The surface covered by this nanobody lay on an ankyrin repeat domain-containing protein from Streptomycetaceae. It was largely helical, running from a nonpolar N-terminal stretch across a cluster of acidic side chains. All structures and outcomes described here were computed, not measured.

Target sequence: MTMADALKRENPWTPAHQAVELSEHATLTRVLDEGADADEVCCRMNLLMHAIDTEVDVANQSGEPIDSALTAVLLAYGADPHLAVNGETAYDWASELRHDMAIRLMDRFSTRQAKLKARFRSIRRR

Starting nanobody: ELQLVESGGGLVQAGGSLTVSCAASGFGGRTILMGWSRQAPGKERELVAGINRYGGTYYADTVKGRFTISRDNAKNTLYLQMNSLKPEDTAMYYCARAAVDDRPGGTPQIYWGQGTQVTVSG

Modelled complex:
Amino acid sequence: MTMADALKRENPWTPAHQAVELSEHATLTRVLDEGADADEVCCRMNLLMHAIDTEVDVANQSGEPIDSALTAVLLAYGADPHLAVNGETAYDWASELRHDMAIRLMDRFSTRQAKLKARFRSIRRR
Amino acid sequence: ELQLVESGGGLVQAGGSLTVSCAASGFGGRTILMGWSRQAPGKERELVAGINRYGGTYYADTVKGRFTISRDNAKNTLYLQMNSLKPEDTAMYYCARAAVDDRPGGTPQIYWGQGTQVTVSG
């Protein structure tokens, strides 16, 4: 087996997760347009977790500021930052990795029940 | 410039242990997978162990249970711990790095070190 073969076998990514791993924004958008689940789980992470981890890894290896484009694309396609995988959420990963812009984006695009629907019934709590 | 420099090779008796190391410097691009390949005289080079950036590992069947790959990101160093060594493990051991260049959508490229010799006698 070669290193090239190992790349394919050790990273058995779905098309969406592969696009995230390689930072291929246009490919990710196309795969999502073709019906891939924006909350798809592979290798113990959903796409949003994978995007957050990849953006931090790219920044760490390049020395450049953390980019948020993969995270933004996934949120625009309806990825839910509150979904847990093995007891952790995308918020937990972003906090641990110090990816502050991802947290801000998740808050802005959030489908969190507190923003859309689960307003406290504060009318009578006065 | 990117460089992969192996060290720690040598002569060891059958049943013995040895650790080889690979120091990486001058990184361009983003590392996706690192590994150890070996080439014995008259044989083709084969990948014996690999590790991805999530810590997931691969081992060839011929070394599984005897060899352990690890990476120290703080030191930018890759290790191969070799236990229960056999004469058949005698080879030049090469560090390998698969990386994507710093342009978006780049094709992964494979980089090799110069190798370190491991010789198992007995």

Residues are numbered sequentially along each chain, not by an antibody scheme. Each step edited the parent sequence, meaning the best nanobody so far.

## Step 1: Thr31Lys/Tyr58Ser/Val100Ala

In CDR1, the backbone of Thr31 hydrogen-bonded to target Gln61. Tyr58 in CDR2 rested against target Met1 and Glu10, and Val100 in CDR3 grazed target Leu22. The variant scored below the parent sequence. No reliable complex emerged; lost aromatic packing may have contributed, but no edit could be singled out.

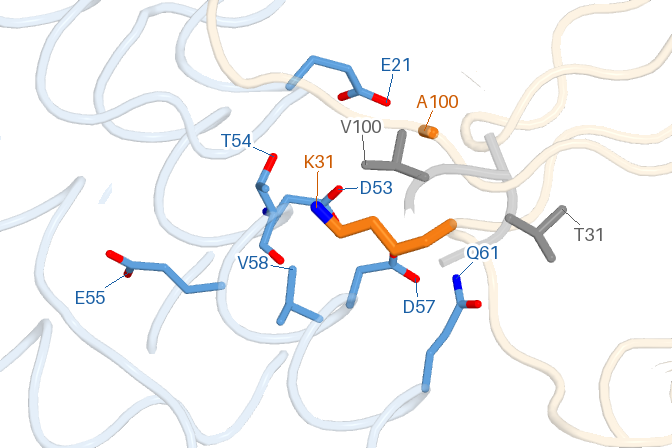
Thr31Lys and Val100Ala overlaid on the parent pose, with old side chains gray, new ones orange and target residues, including Glu21, Asp57 and Gln61, blue. These views use one predicted model apiece and draw its polar contacts as dashes; only those that persist from model to model count as bonds in the text.

## Step 2: Arg53Lys/Pro108Thr/Ile110Ala

Arg53 in CDR2 formed salt bridges with target Glu21, Asp53 and Asp57 and a hydrogen bond with Thr54. In CDR3, Pro108 met target Leu7, and Ile110 met target Met3 and Ala4. These edits were predicted to weaken binding, and the pose became uncertain. Lysine keeps the charge but lacks arginine's broad hydrogen-bonding group, although reduced nonpolar packing was also a plausible cause.

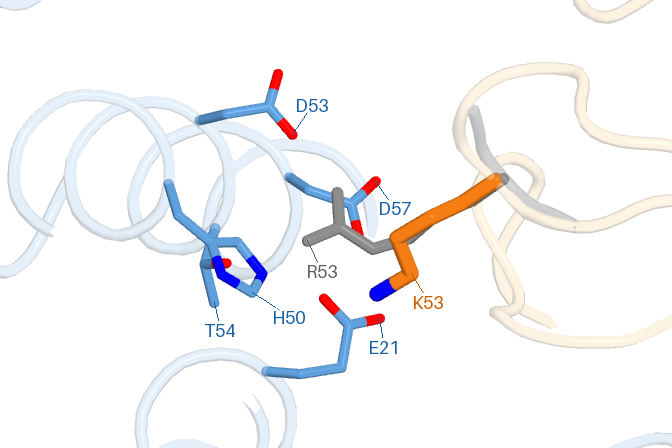
Arg53Lys overlaid on the parent pose, near target Glu21, Asp53 and Asp57.

## Step 3: Ile32Leu/Arg97Ile/Pro108Asp

Ile32 in CDR1 and Pro108 both leaned on target Leu7, while Arg97 in CDR3 brushed target Met3 and Gln61. The combination was expected to hurt. Its contacts could not be assigned with confidence. Placing a charged aspartate beside leucine may have been costly, though that edit was not isolated.

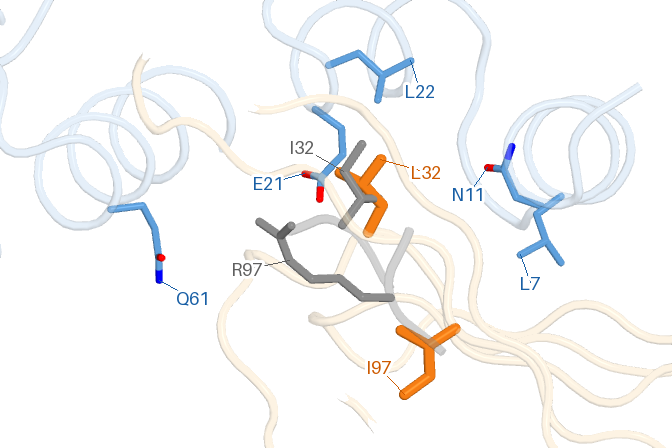
Ile32Leu and Arg97Ile, with target Leu7, Leu22 and Gln61.

## Step 4: Val100Glu

Val100 made only glancing contact with target Leu22. Glutamate scored below it and left no dependable pose. The added negative charge may have been repelled by nearby target Glu21.

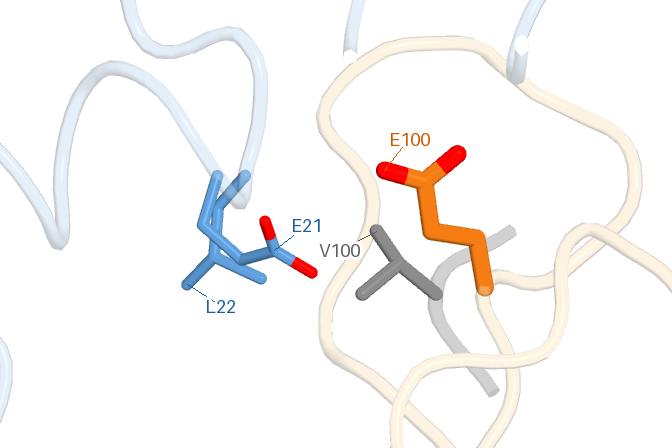
Val100Glu beside target Glu21 and Leu22.

## Step 5: Thr31Asn/Gly35Val/Tyr58Arg

Thr31 bonded through its backbone to target Gln61, Gly35 in CDR1 just reached target Met3, and Tyr58 covered target Met1 and Glu10. Binding was predicted to weaken, and the starting nanobody remained the parent sequence. With the geometry unresolved, crowding by valine and loss of the aromatic ring were both possible explanations.

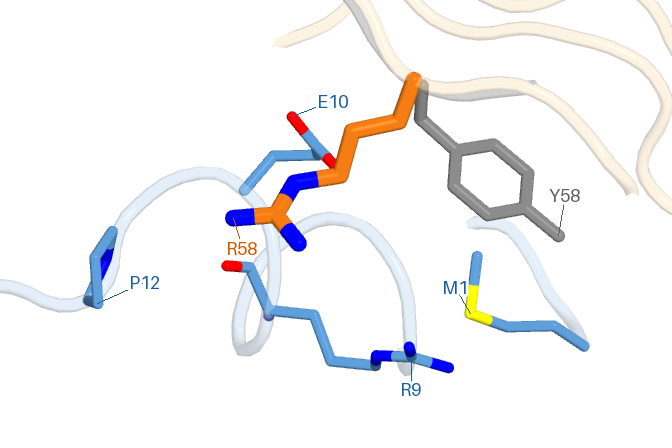
Tyr58Arg overlaid on the parent pose, near target Met1, Arg9 and Glu10.

## Step 6: Tyr58Phe

This edit removed only the hydroxyl from the ring lying against target Met1 and Glu10. It was predicted to strengthen binding and was carried forward. Phe58 kept both contacts and added target Ala6, suggesting that a wholly nonpolar ring settled better against this patch.

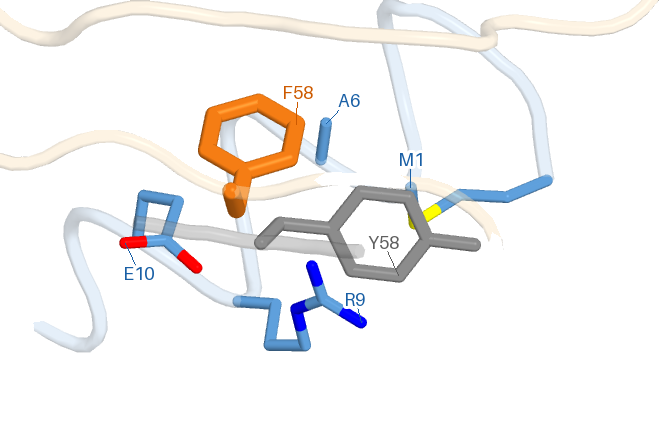
Tyr58Phe with target Met1, Ala6 and Glu10.

## Step 7: Arg53Gly

Glycine removed the side chain that bridged target Glu21, Asp53 and Asp57. The variant scored far below the parent sequence and could not be placed reliably. The acidic cluster had presumably lost an important countercharge, and the loop may also have loosened.

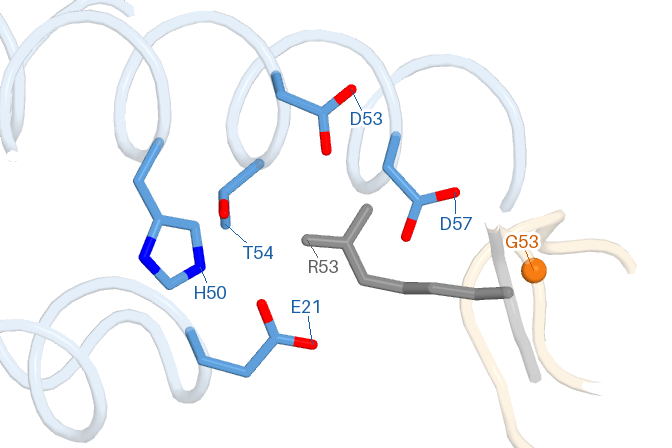
Arg53Gly overlaid on the parent pose, facing target Glu21, Asp53 and Asp57.

## Step 8: Arg53His

Histidine offered a polar ring in place of the same salt-bridging arginine. It was expected to hurt greatly, and again no trustworthy pose resulted. Being shorter and mostly uncharged at neutral pH, it probably could neither span nor balance the target's carboxylates.

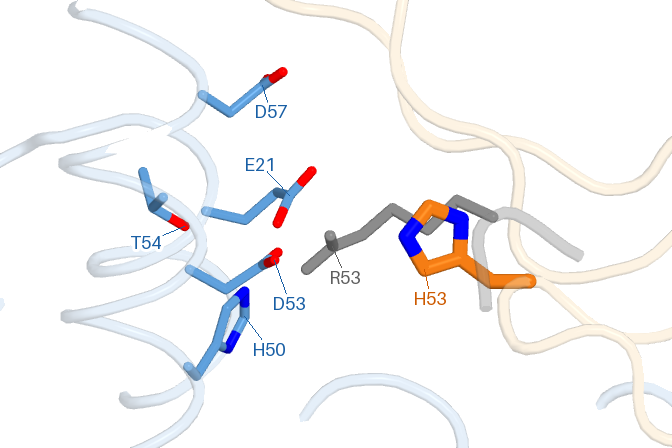
Arg53His with target Glu21, Asp53 and Asp57.

## Step 9: Thr107Pro

Thr107 in CDR3 had no lasting contact with the target. The proline variant scored below the parent sequence. Proline made no steady contact either; elsewhere, binder Tyr54 gained a hydrogen bond to target Asp53, and binder Leu47 lost its packing against target Thr2. These shifts did not clearly explain the result.

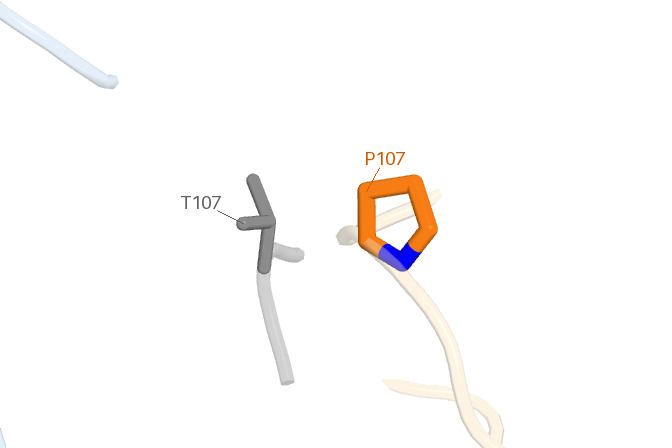
Thr107Pro, with no target residue close enough to be drawn.

## Step 10: Phe58Leu/Gly105His/Pro108Ser

Phe58 lay against target Met1, Ala6 and Glu10. In CDR3, Gly105 shared a backbone hydrogen bond with target Leu22, and Pro108 touched target Leu7 and Leu22. The edits were predicted to weaken binding sharply. No credible arrangement was found, and the cost could have come from the missing ring, a reshaped CDR3 or both.

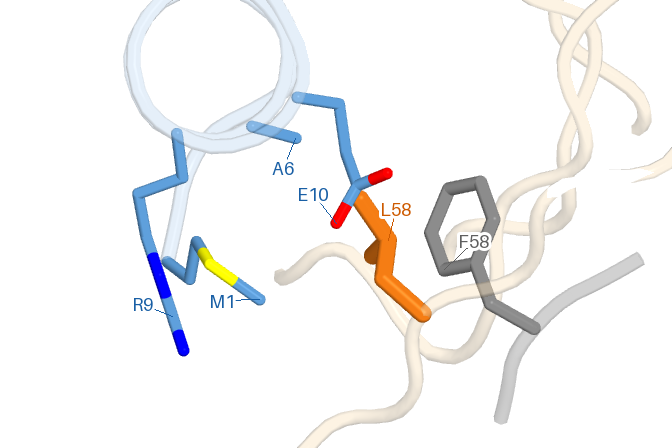
Phe58Leu near target Met1, Ala6 and Glu10.

## Step 11: Asp102Phe

Asp102 in CDR3 had no consistent partner on the target. Phenylalanine scored far above it and entered the parent sequence. The new ring packed against target Val58, Gln61 and Ser62, while binder Pro104 gained contact with target Glu24. The benefit probably came from covering more helical surface, perhaps aided by removing a negative charge near an acidic face.

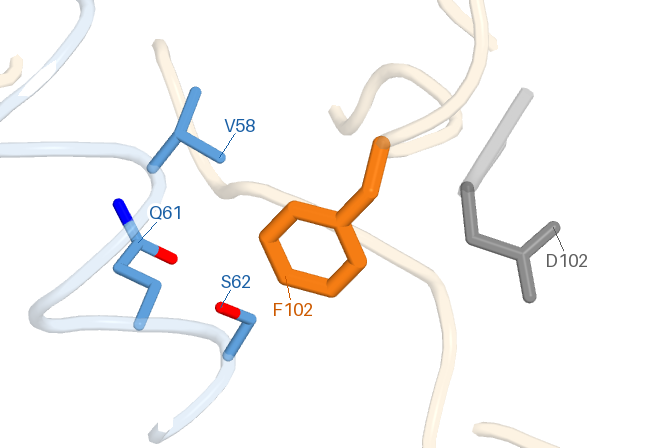
Asp102Phe with target Val58, Gln61 and Ser62.

## Step 12: Thr31Ile/Ile32Leu/Tyr54Phe

Thr31 held its backbone bond to target Gln61, and Ile32 touched target Leu7. Tyr54 in CDR2 rested on target Trp13 and Met45 and, in this parent sequence, hydrogen-bonded to target Asp53. Together the edits were expected to help, and all were kept.

Ile31 preserved the backbone bond, Leu32 only skimmed target Leu7, Glu21 and Leu22, and Phe54 retained the ring packing without the hydrogen bond. Binder Pro104 lost contact with target Glu24. The contacts did not account for the gain, and no single edit could be credited.

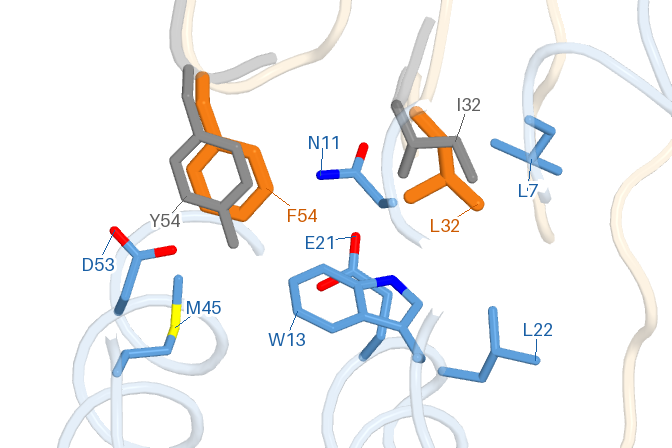
Tyr54Phe and Ile32Leu, with target Leu7, Trp13, Met45 and Asp53.

## Step 13: Leu32Trp

Leu32 sat in light contact with target Leu7, Glu21 and Leu22. Tryptophan was predicted to weaken binding greatly and gave no convincing complex. Its indole was probably too bulky for a space that accepted isoleucine or leucine: light contact need not mean spare room.

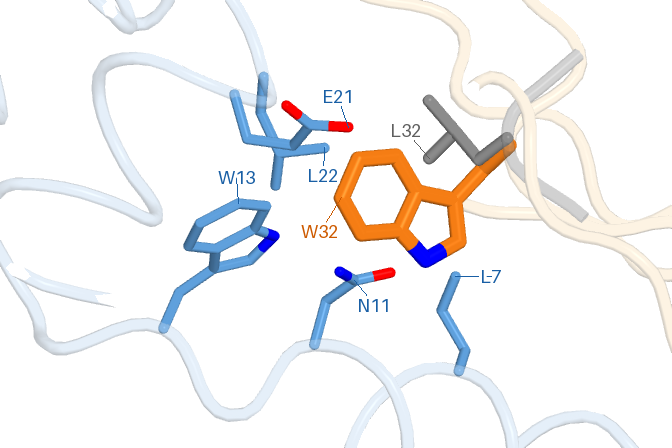
Leu32Trp overlaid on the parent pose, near target Leu7, Glu21 and Leu22.

## Step 14: Arg30Asn

Arg30 in CDR1 formed salt bridges with target Glu21 and Asp57, bonded to the backbone of that glutamate, and lay along target Val58 and Gln61. Asparagine scored far below it, leaving the pose in doubt. A short, neutral amide likely lacked both the reach and the charge required.

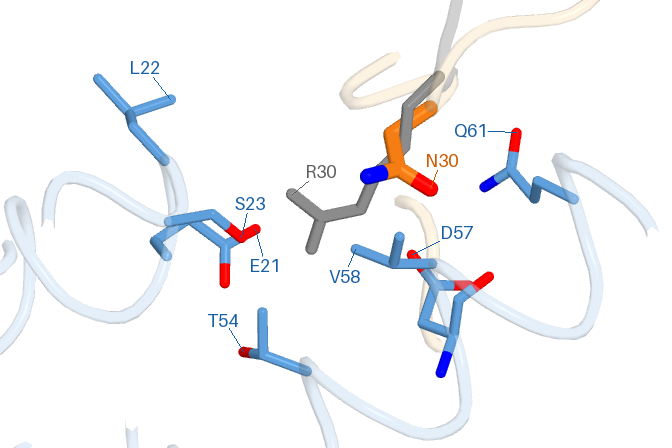
Arg30Asn overlaid on the parent pose, near target Glu21, Asp57 and Gln61.

## Step 15: Arg30Ser

Serine put a small hydroxyl-bearing side chain where arginine had linked target Glu21 and Asp57. This was expected to hurt severely, and no firm placement emerged. As with asparagine, polarity alone seemed unable to replace a long, positive side chain.

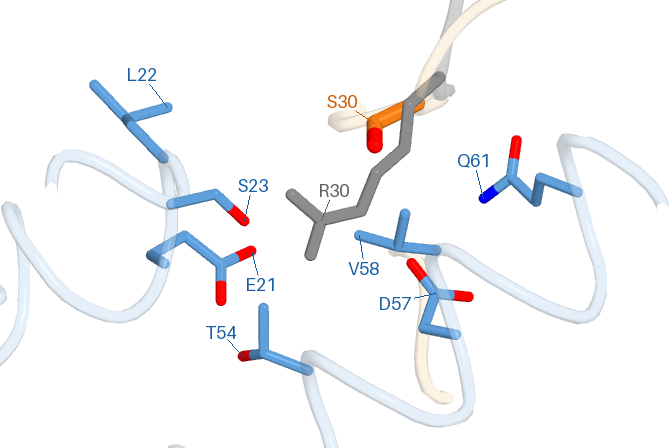
Arg30Ser overlaid on the parent pose, near target Glu21, Asp57 and Val58.

## Step 16: Phe58Tyr

This edit restored the hydroxyl to the ring contacting target Met1, Ala6 and Glu10. The variant scored below the parent sequence. Tyr58 retained only target Met1. Although binder Asn52 gained a hydrogen bond to target Glu10, binder Arg30 and Pro108 lost packing against target Gln61 and Leu22, respectively. As in step 6, the site appeared to prefer the less polar ring.

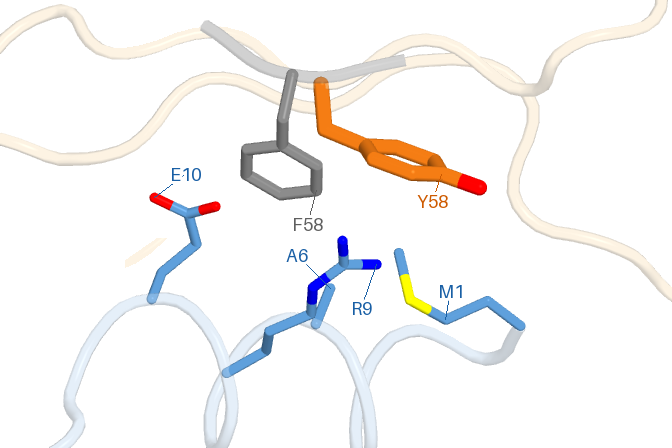
Phe58Tyr beside target Met1, Ala6 and Glu10.

## The resulting design

The best design carried Thr31Ile/Ile32Leu/Tyr54Phe/Tyr58Phe/Asp102Phe and scored far above the starting nanobody, with a confidently predicted interface.

Final sequence: ELQLVESGGGLVQAGGSLTVSCAASGFGGRILLMGWSRQAPGKERELVAGINRFGGTFYADTVKGRFTISRDNAKNTLYLQMNSLKPEDTAMYYCARAAVDFRPGGTPQIYWGQGTQVTVSG

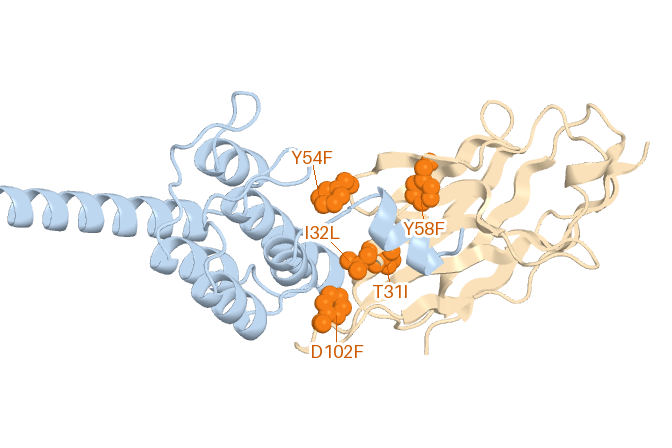
The whole final complex, with the target pale blue, the binder pale orange and side chains that differ from the start as orange spheres.

The predictions favored arginines at binder positions 30 and 53, facing the target's acidic cluster of Glu21, Asp53 and Asp57. Around them, they favored phenylalanine at binder position 102, against target Val58, Gln61 and Ser62, and at position 58, against target Met1, Ala6 and Glu10. Binder Phe54 covered target Trp13 and Met45, though it was tested only in combination.

Binder Leu33, Leu47, Ala96, Ala98, Val100, Pro108, Ile110 and Trp112 completed the modelled interface with nonpolar packing around target Met3, Leu7 and Leu22. On the binder, the predictions argued against short, neutral replacements for either arginine, tryptophan at 32, a ring hydroxyl at 58, negative charge at 100 and proline at 107.